# Mutating a minibinder against L-2-amino-thiazoline-4-carboxylic acid hydrolase

The target is L-2-amino-thiazoline-4-carboxylic acid hydrolase.

Target sequence: MNWNAERHHLTEQLEILKKLKERFGEEAIEIASQARLEVHKTWIRQWSQNASGRPSDIFNHSAFGVTSADESLLEYEVLEDTEEKFEVHITNCKYAEFYIAQGEPEIGYAMHCALDFGEAAAFSPDMILKRTKTLMQGDNCCNHCYERLPSRR

Starting binder: DKKELFKLFIAKYAVFKKYKKAVQKIDEKSGGKDTKKVRRKRRRLEKIFKKFRKMIKKQFEKLIK

In silico complex, binder last:
Amino acid sequence: MNWNAERHHLTEQLEILKKLKERFGEEAIEIASQARLEVHKTWIRQWSQNASGRPSDIFNHSAFGVTSADESLLEYEVLEDTEEKFEVHITNCKYAEFYIAQGEPEIGYAMHCALDFGEAAAFSPDMILKRTKTLMQGDNCCNHCYERLPSRR
Amino acid sequence: DKKELFKLFIAKYAVFKKYKKAVQKIDEKSGGKDTKKVRRKRRRLEKIFKKFRKMIKKQFEKLIK
């Protein structure tokens, strides 16, 4: 799937979300975000069954690292990639670019960035995402750090 | 109906995610090659996805009034 098809979907989705917000208030965005996360968790749990278990596997699944043959969704710099830690700074994100250009970075955060924490937890019970900056919020990068907590014995 | 409107939103997202996963599987299976067979499979999936997308959007617009 190319970025043009993705952008069309995002435009329609954003139109729907704005209408829901207009009719039901800000609560509508929170409800939509949680419902979207539940759908996403189903696919992440399926993906995790086939993953190696490294923290980088979360990043390499369809949500972040796979696009159509024409374009990547993300530009990023890998800072660390070990059995226990994957640290990556995302320096460009087509989702952030889209929502900021639409004047709706808060909706973009709720629909995409906010889900990243629940996605990490859904991937593995010992996985945690640490992040304090996002492009969507106007920072210079998204500073994702995925860490595997020690296994219990 | 508030409940029905959110169900349509979720259905639209779920259909889109299924479509993305199906395209991803085709690309993984082909090693990223752009053959006639791969292009035909993608176009078939895209046609089905567009049909569902339009149907859900139409129903949403009807109910949001």

Every structure and binding outcome here is computed, and none is measured in an experiment.

## Round 1: K2M

K2, at the start of the binder's first helix, rests against target F24. Methionine here is predicted to diminish binding sharply, so the starting sequence remains the working design. M2 still meets F24, while binder F6 loses F24 and binder F60 loses target L20. These small rearrangements do not readily explain so large a drop.

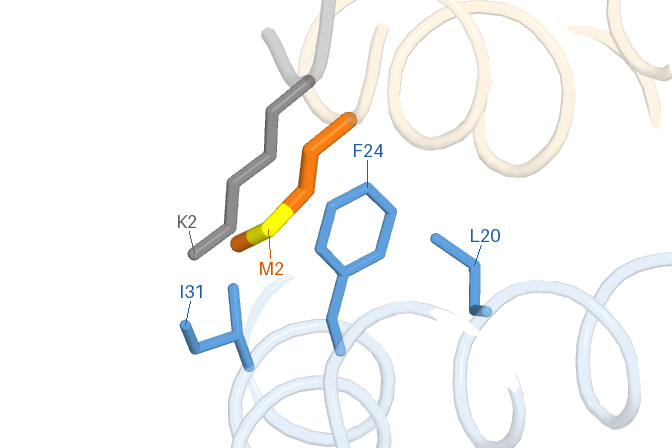
K2M beside target L20, F24 and I31, with the old side chain gray, the new one orange and target residues blue. Dashes in these pictures mark polar contacts in a single prediction; some don't hold up in repeat predictions, and the text doesn't count them.

## Round 2: F16W

Binder F16, in the first helix, lies against target M1, E6 and H9. With tryptophan, the binder is more likely to bind, by the model, and this becomes the working design. W16 keeps those partners, reaches target A5 and hydrogen-bonds to E6. A larger ring with an NH donor probably suits this partly polar patch.

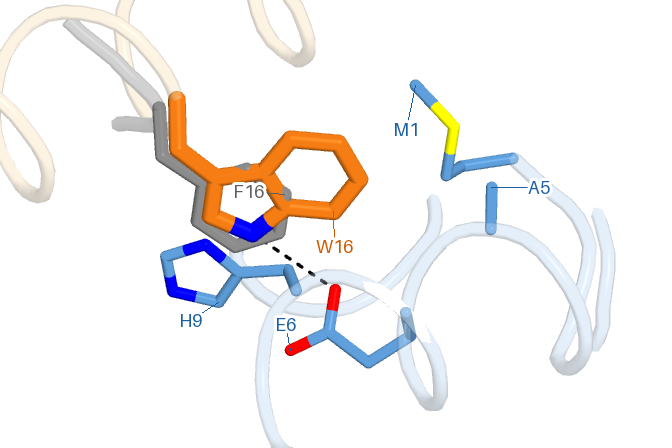
F16W with target M1, A5, E6 and H9.

## Round 3: K12Y and K21H

In the binder's first helix, K12 touches target I16 and forms a salt bridge with E12, while K21 leans on target W43. Together the mutations are predicted to boost binding, and both join the working design.

Y12 gives up the salt bridge and sits against target Q13, and H21 stays on W43. The pose also shifts: binder K2 moves from target F24 to E27 and I31, and binder L5 moves from F24 to L20. The new seating may be the benefit, but neither mutation can be credited alone.

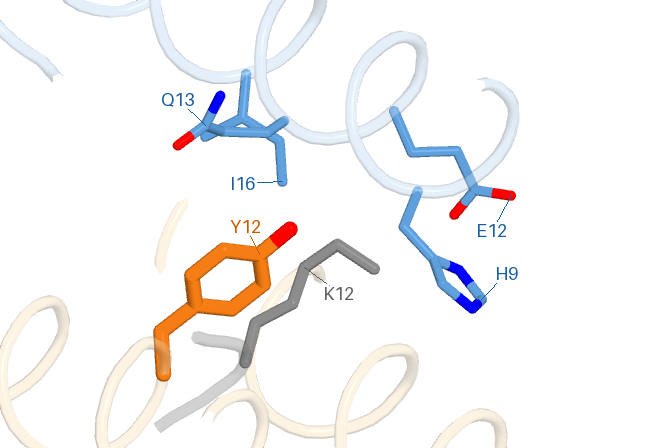
K12Y with target H9, E12, Q13 and I16.

## Round 4: K18Y

Binder K18, in the first helix, now contacts target W43. Tyrosine makes the design less likely to bind, by the model, and is dropped. Y18 only grazes W43, and binder K2 and L5 return to target F24. Lysine's flexible chain may lie along the tryptophan more easily than a rigid ring can.

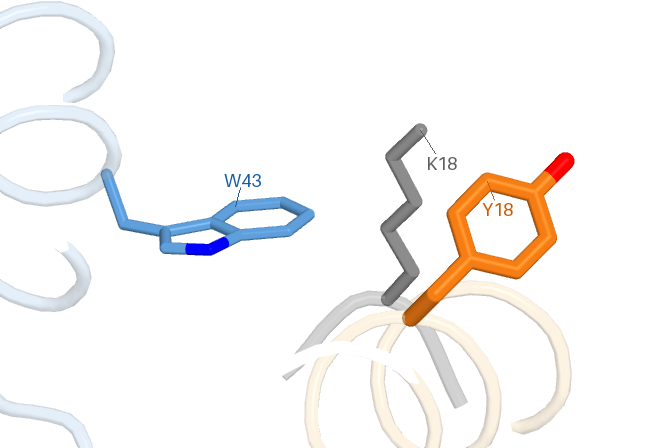
K18Y beside target W43.

## Round 5: F49N

F49, in the binder's second helix, packs against target H9. Asparagine leaves predicted binding about level, and the working design keeps F49. N49 hydrogen-bonds to H9, so a polar contact apparently substitutes for ring packing, as histidine can accommodate either.

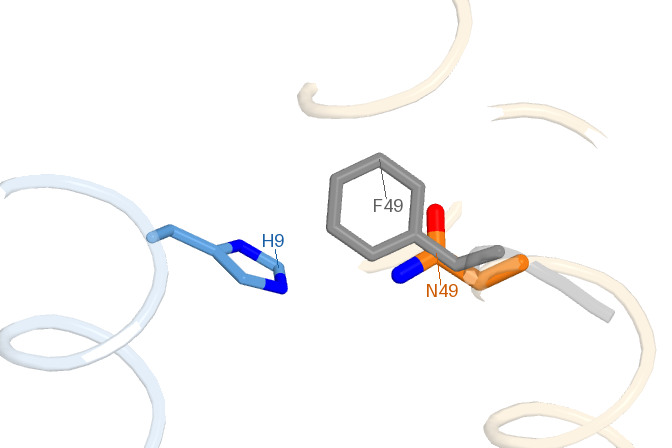
F49N beside target H9.

## Round 6: F9I

Binder F9, in the first helix, sits among target L17, L20, I31 and A32. This mutation is predicted to diminish binding and is not kept. I9 retains A32 and picks up A35 but loses the rest. The shorter, β-branched side chain probably fills this hydrophobic pocket poorly.

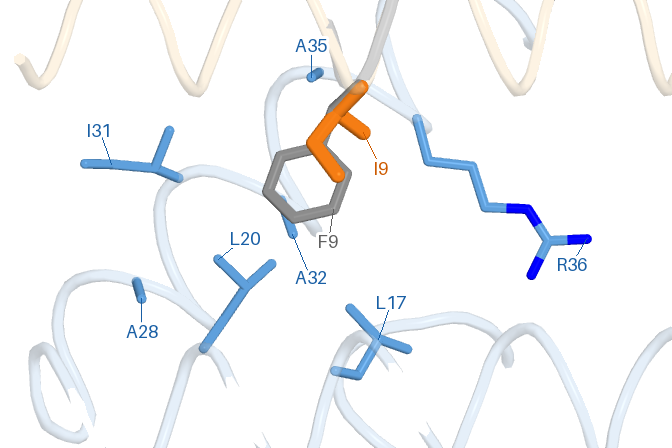
F9I with target L17, L20, I31, A32 and A35.

## Round 7: F9L and I10V

Binder F9 occupies that same pocket, and its neighbor I10 touches target A35. Predicted binding holds roughly steady with both replaced, so the working design stands. V10 keeps A35, while L9 keeps I31 and A32 but misses L17 and L20. Since isoleucine also missed those leucines, side-chain shape or the I31 contact may matter more than depth, though the accompanying I10V clouds the comparison.

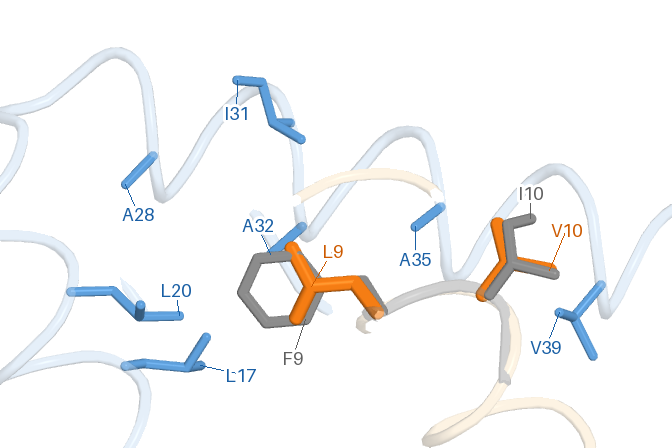
F9L and I10V with target L17, L20, I31, A32 and A35.

## Round 8: I64E

I64, near the end of the binder's second helix, nestles against target K19, L20 and R23. The glutamate variant is far less likely to bind, by the model, and is set aside. E64 forms a salt bridge with K19 and has a backbone hydrogen bond to R23, but loses the packing on L20 and R23. Despite the nearby positive charges, this spot seems to need nonpolar bulk.

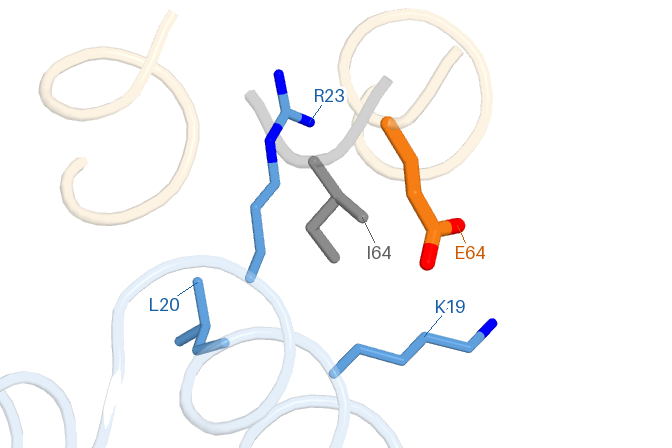
I64E with target K19, L20 and R23.

## Round 9: E46T

E46, in the binder's second helix, only brushes target H9. The model sees little change in binding, and E46 stays. T46 has no consistent contact with the target, suggesting that this position contributes little.

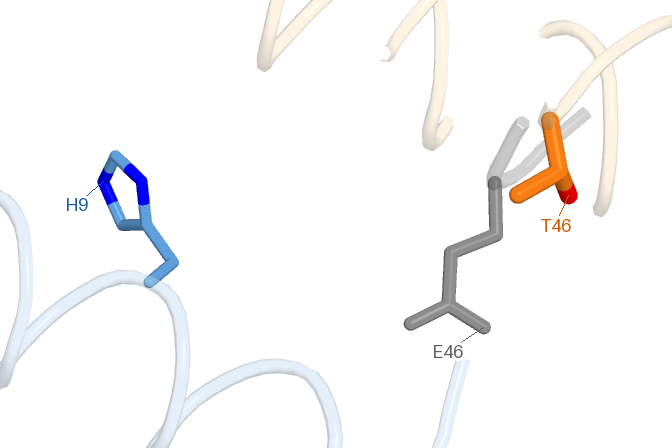
E46T near target H9.

## Round 10: Q24E

Binder Q24, in the first helix, skims target S62 and loop residues G65 and V66. The variant is about as likely to bind as before, by the model, and is not adopted. E24 makes only glancing contact with target M1 and G65, so the added charge appears to find no useful partner.

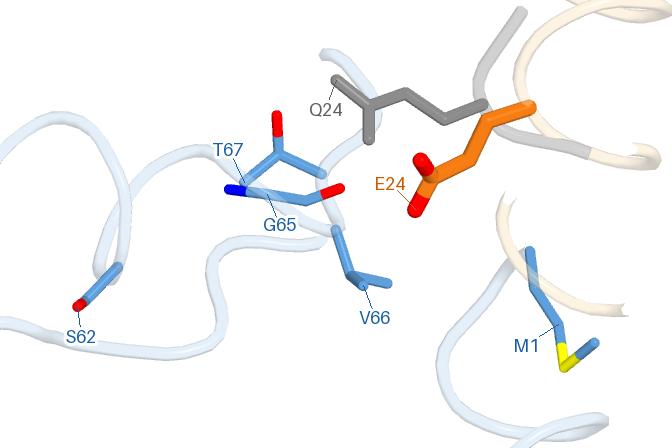
Q24E with target M1, S62, G65 and V66.

## Round 11: L5F

Binder L5, early in the first helix, fits against target L20, A28 and I31. Phenylalanine is predicted to diminish binding, so L5 remains. F5 holds L20 but trades A28 and I31 for F24, and binder Y13 loses its hydrogen bond to target Q13. The ring may be too bulky for the space leucine occupies.

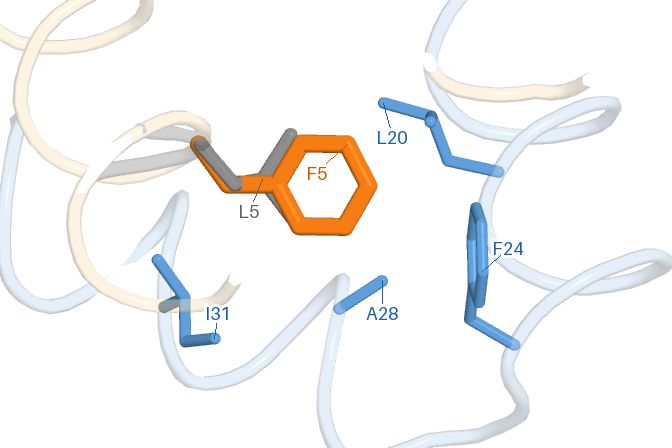
L5F with target L20, F24, A28 and I31.

## Round 12: Q24A

Binder Q24 still makes only marginal contact with target S62, G65 and V66. Alanine is predicted to boost binding and enters the working design. A24 packs directly on V66. A small nonpolar side chain plausibly settles against this loop better than the longer, polar glutamine or glutamate, and alanine also favors a helix.

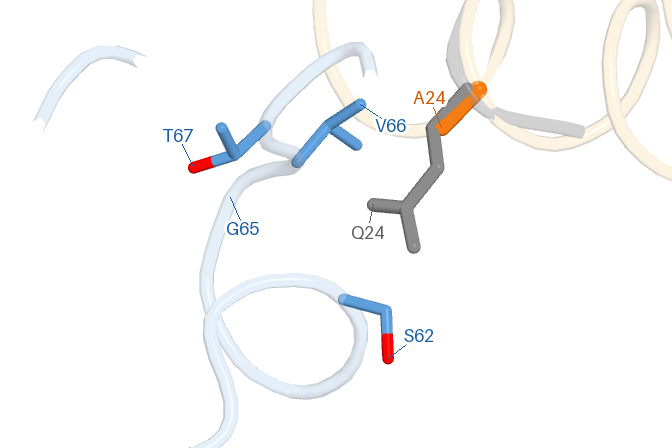
Q24A with target S62, G65, V66 and T67.

## Round 13: Y13I

Binder Y13, midway along the first helix's binding face, hydrogen-bonds to target Q13 and packs against Q13, R36, V39 and M111. With isoleucine the design is less likely to bind, by the model, and Y13 is retained. I13 still touches Q13, R36 and V39, but it cannot make the side-chain hydrogen bond and no longer reaches M111. Tyrosine's length and hydroxyl may both count.

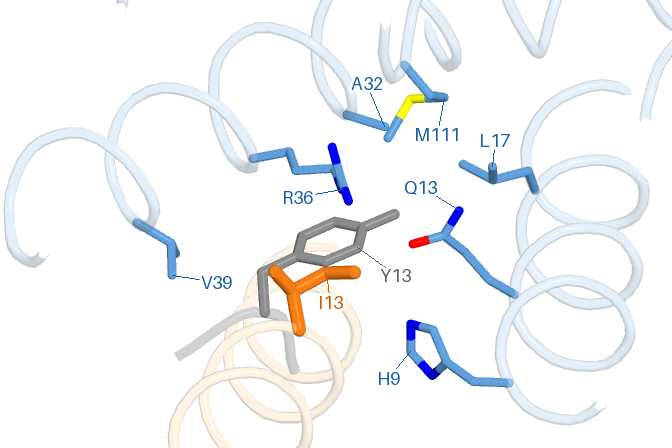
Y13I with target Q13, R36, V39 and M111.

## Round 14: I10V and Y13I

Binder I10 rests on target A35, while Y13 spans target Q13, R36, V39 and M111. The pair is predicted to diminish binding, leaving the working design as it is. V10 touches A35 and V39, and I13 meets A35, R36 and V39 but neither Q13 nor M111. Given round 13, losing the tyrosine is the likely cause, and valine does not compensate.

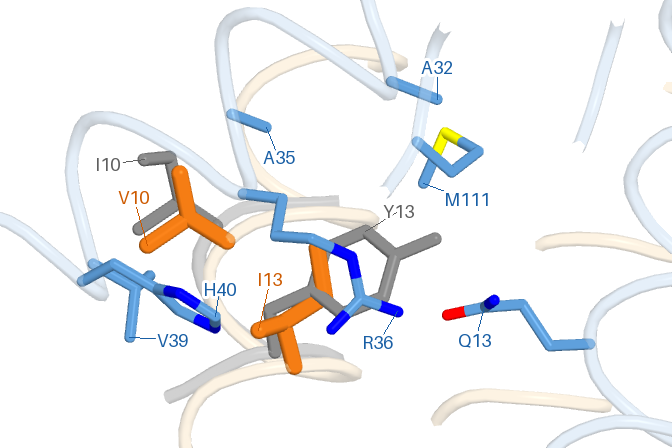
I10V and Y13I with target Q13, A35, R36, V39 and M111.

## Round 15: F6K

Binder F6, in the first helix, covers target I31, Q34 and A35. Lysine makes little difference to predicted binding and is not carried forward. K6 keeps I31 and forms a salt bridge with target E38, which may offset the lost packing.

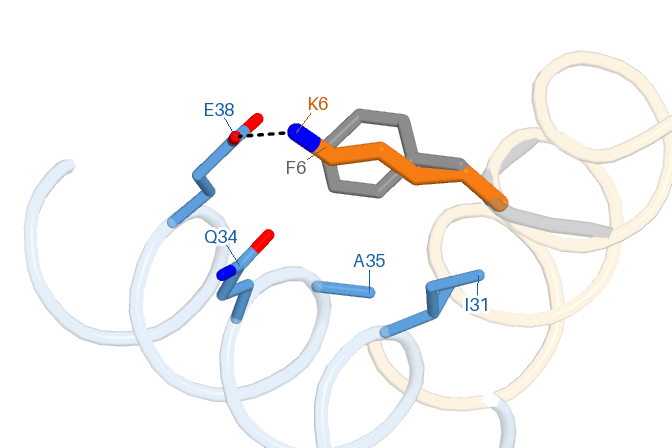
F6K with target I31, Q34, A35 and E38.

## Round 16: L63I

L63, late in the binder's second helix, is at most in faint contact with target F24. Binding is predicted to stay much the same, so the working design keeps leucine. I63 does pack on F24, but this peripheral contact seems to add little.

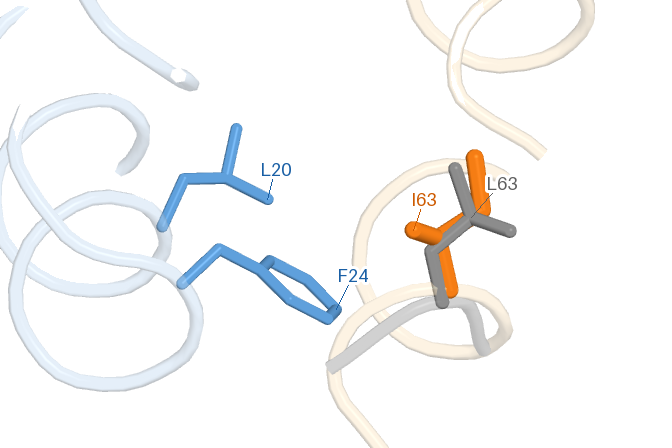
L63I near target L20 and F24.

## Round 17: E61P

E61, in the binder's second helix, lightly touches target K19. Proline leaves the design much less likely to bind, by the model, and is discarded. P61 makes no lasting target contact, and binder Y13 loses its hold on target Q13. Proline lacks a backbone NH and probably distorts the helix that presents binder F60 and I64.

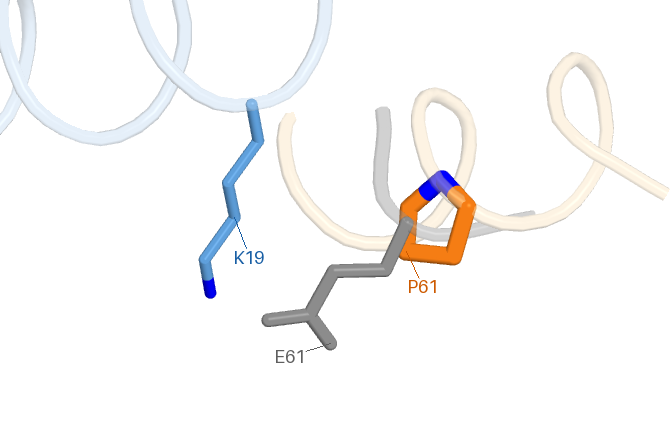
E61P near target K19.

## The resulting design

The best design carries K12Y, F16W, K21H and Q24A. It is far more likely to bind than the starting sequence, by the model, and its interface is predicted with confidence.

Final binder: DKKELFKLFIAYYAVWKKYKHAVAKIDEKSGGKDTKKVRRKRRRLEKIFKKFRKMIKKQFEKLIK

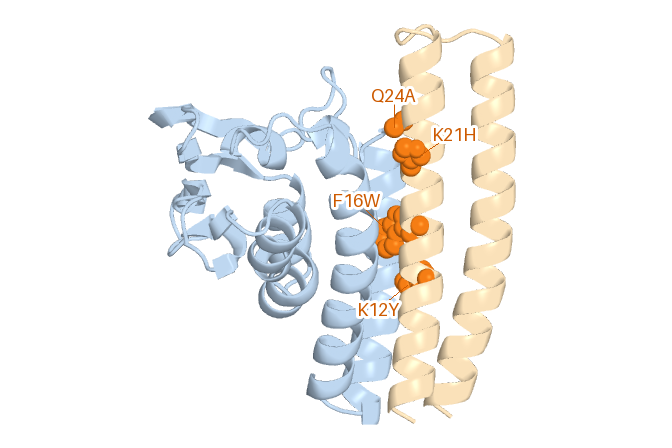
The final complex, with the target pale blue, the binder pale orange and side chains that differ from the start as orange spheres.

## What this target wants

The predictions favor nonpolar side chains along the target's L17, L20, A28, I31 and A32 surface. On the binder, that means leucine at 5, phenylalanine at 9 (leucine is tolerated alongside I10V) and isoleucine at 64, with F60 also covering L20.

Where the target is more polar, they favor aromatics able to hydrogen-bond. Binder Y13 links target Q13 to R36, V39 and M111, and binder W16 lies on target H9, L10 and Q13 in the final pose. Alanine at binder position 24 suits target V66. Binder Y12 and H21 are supported only as a pair, while positions 6, 46, 49 and 63 tolerate the replacements tried.

The predictions disfavor isoleucine at binder positions 9 and 13, rings at 5 and 18, and especially glutamate at 64, proline at 61 and, for unclear reasons, methionine at 2. A new salt bridge alone is no promise of better predicted binding when it costs nonpolar packing.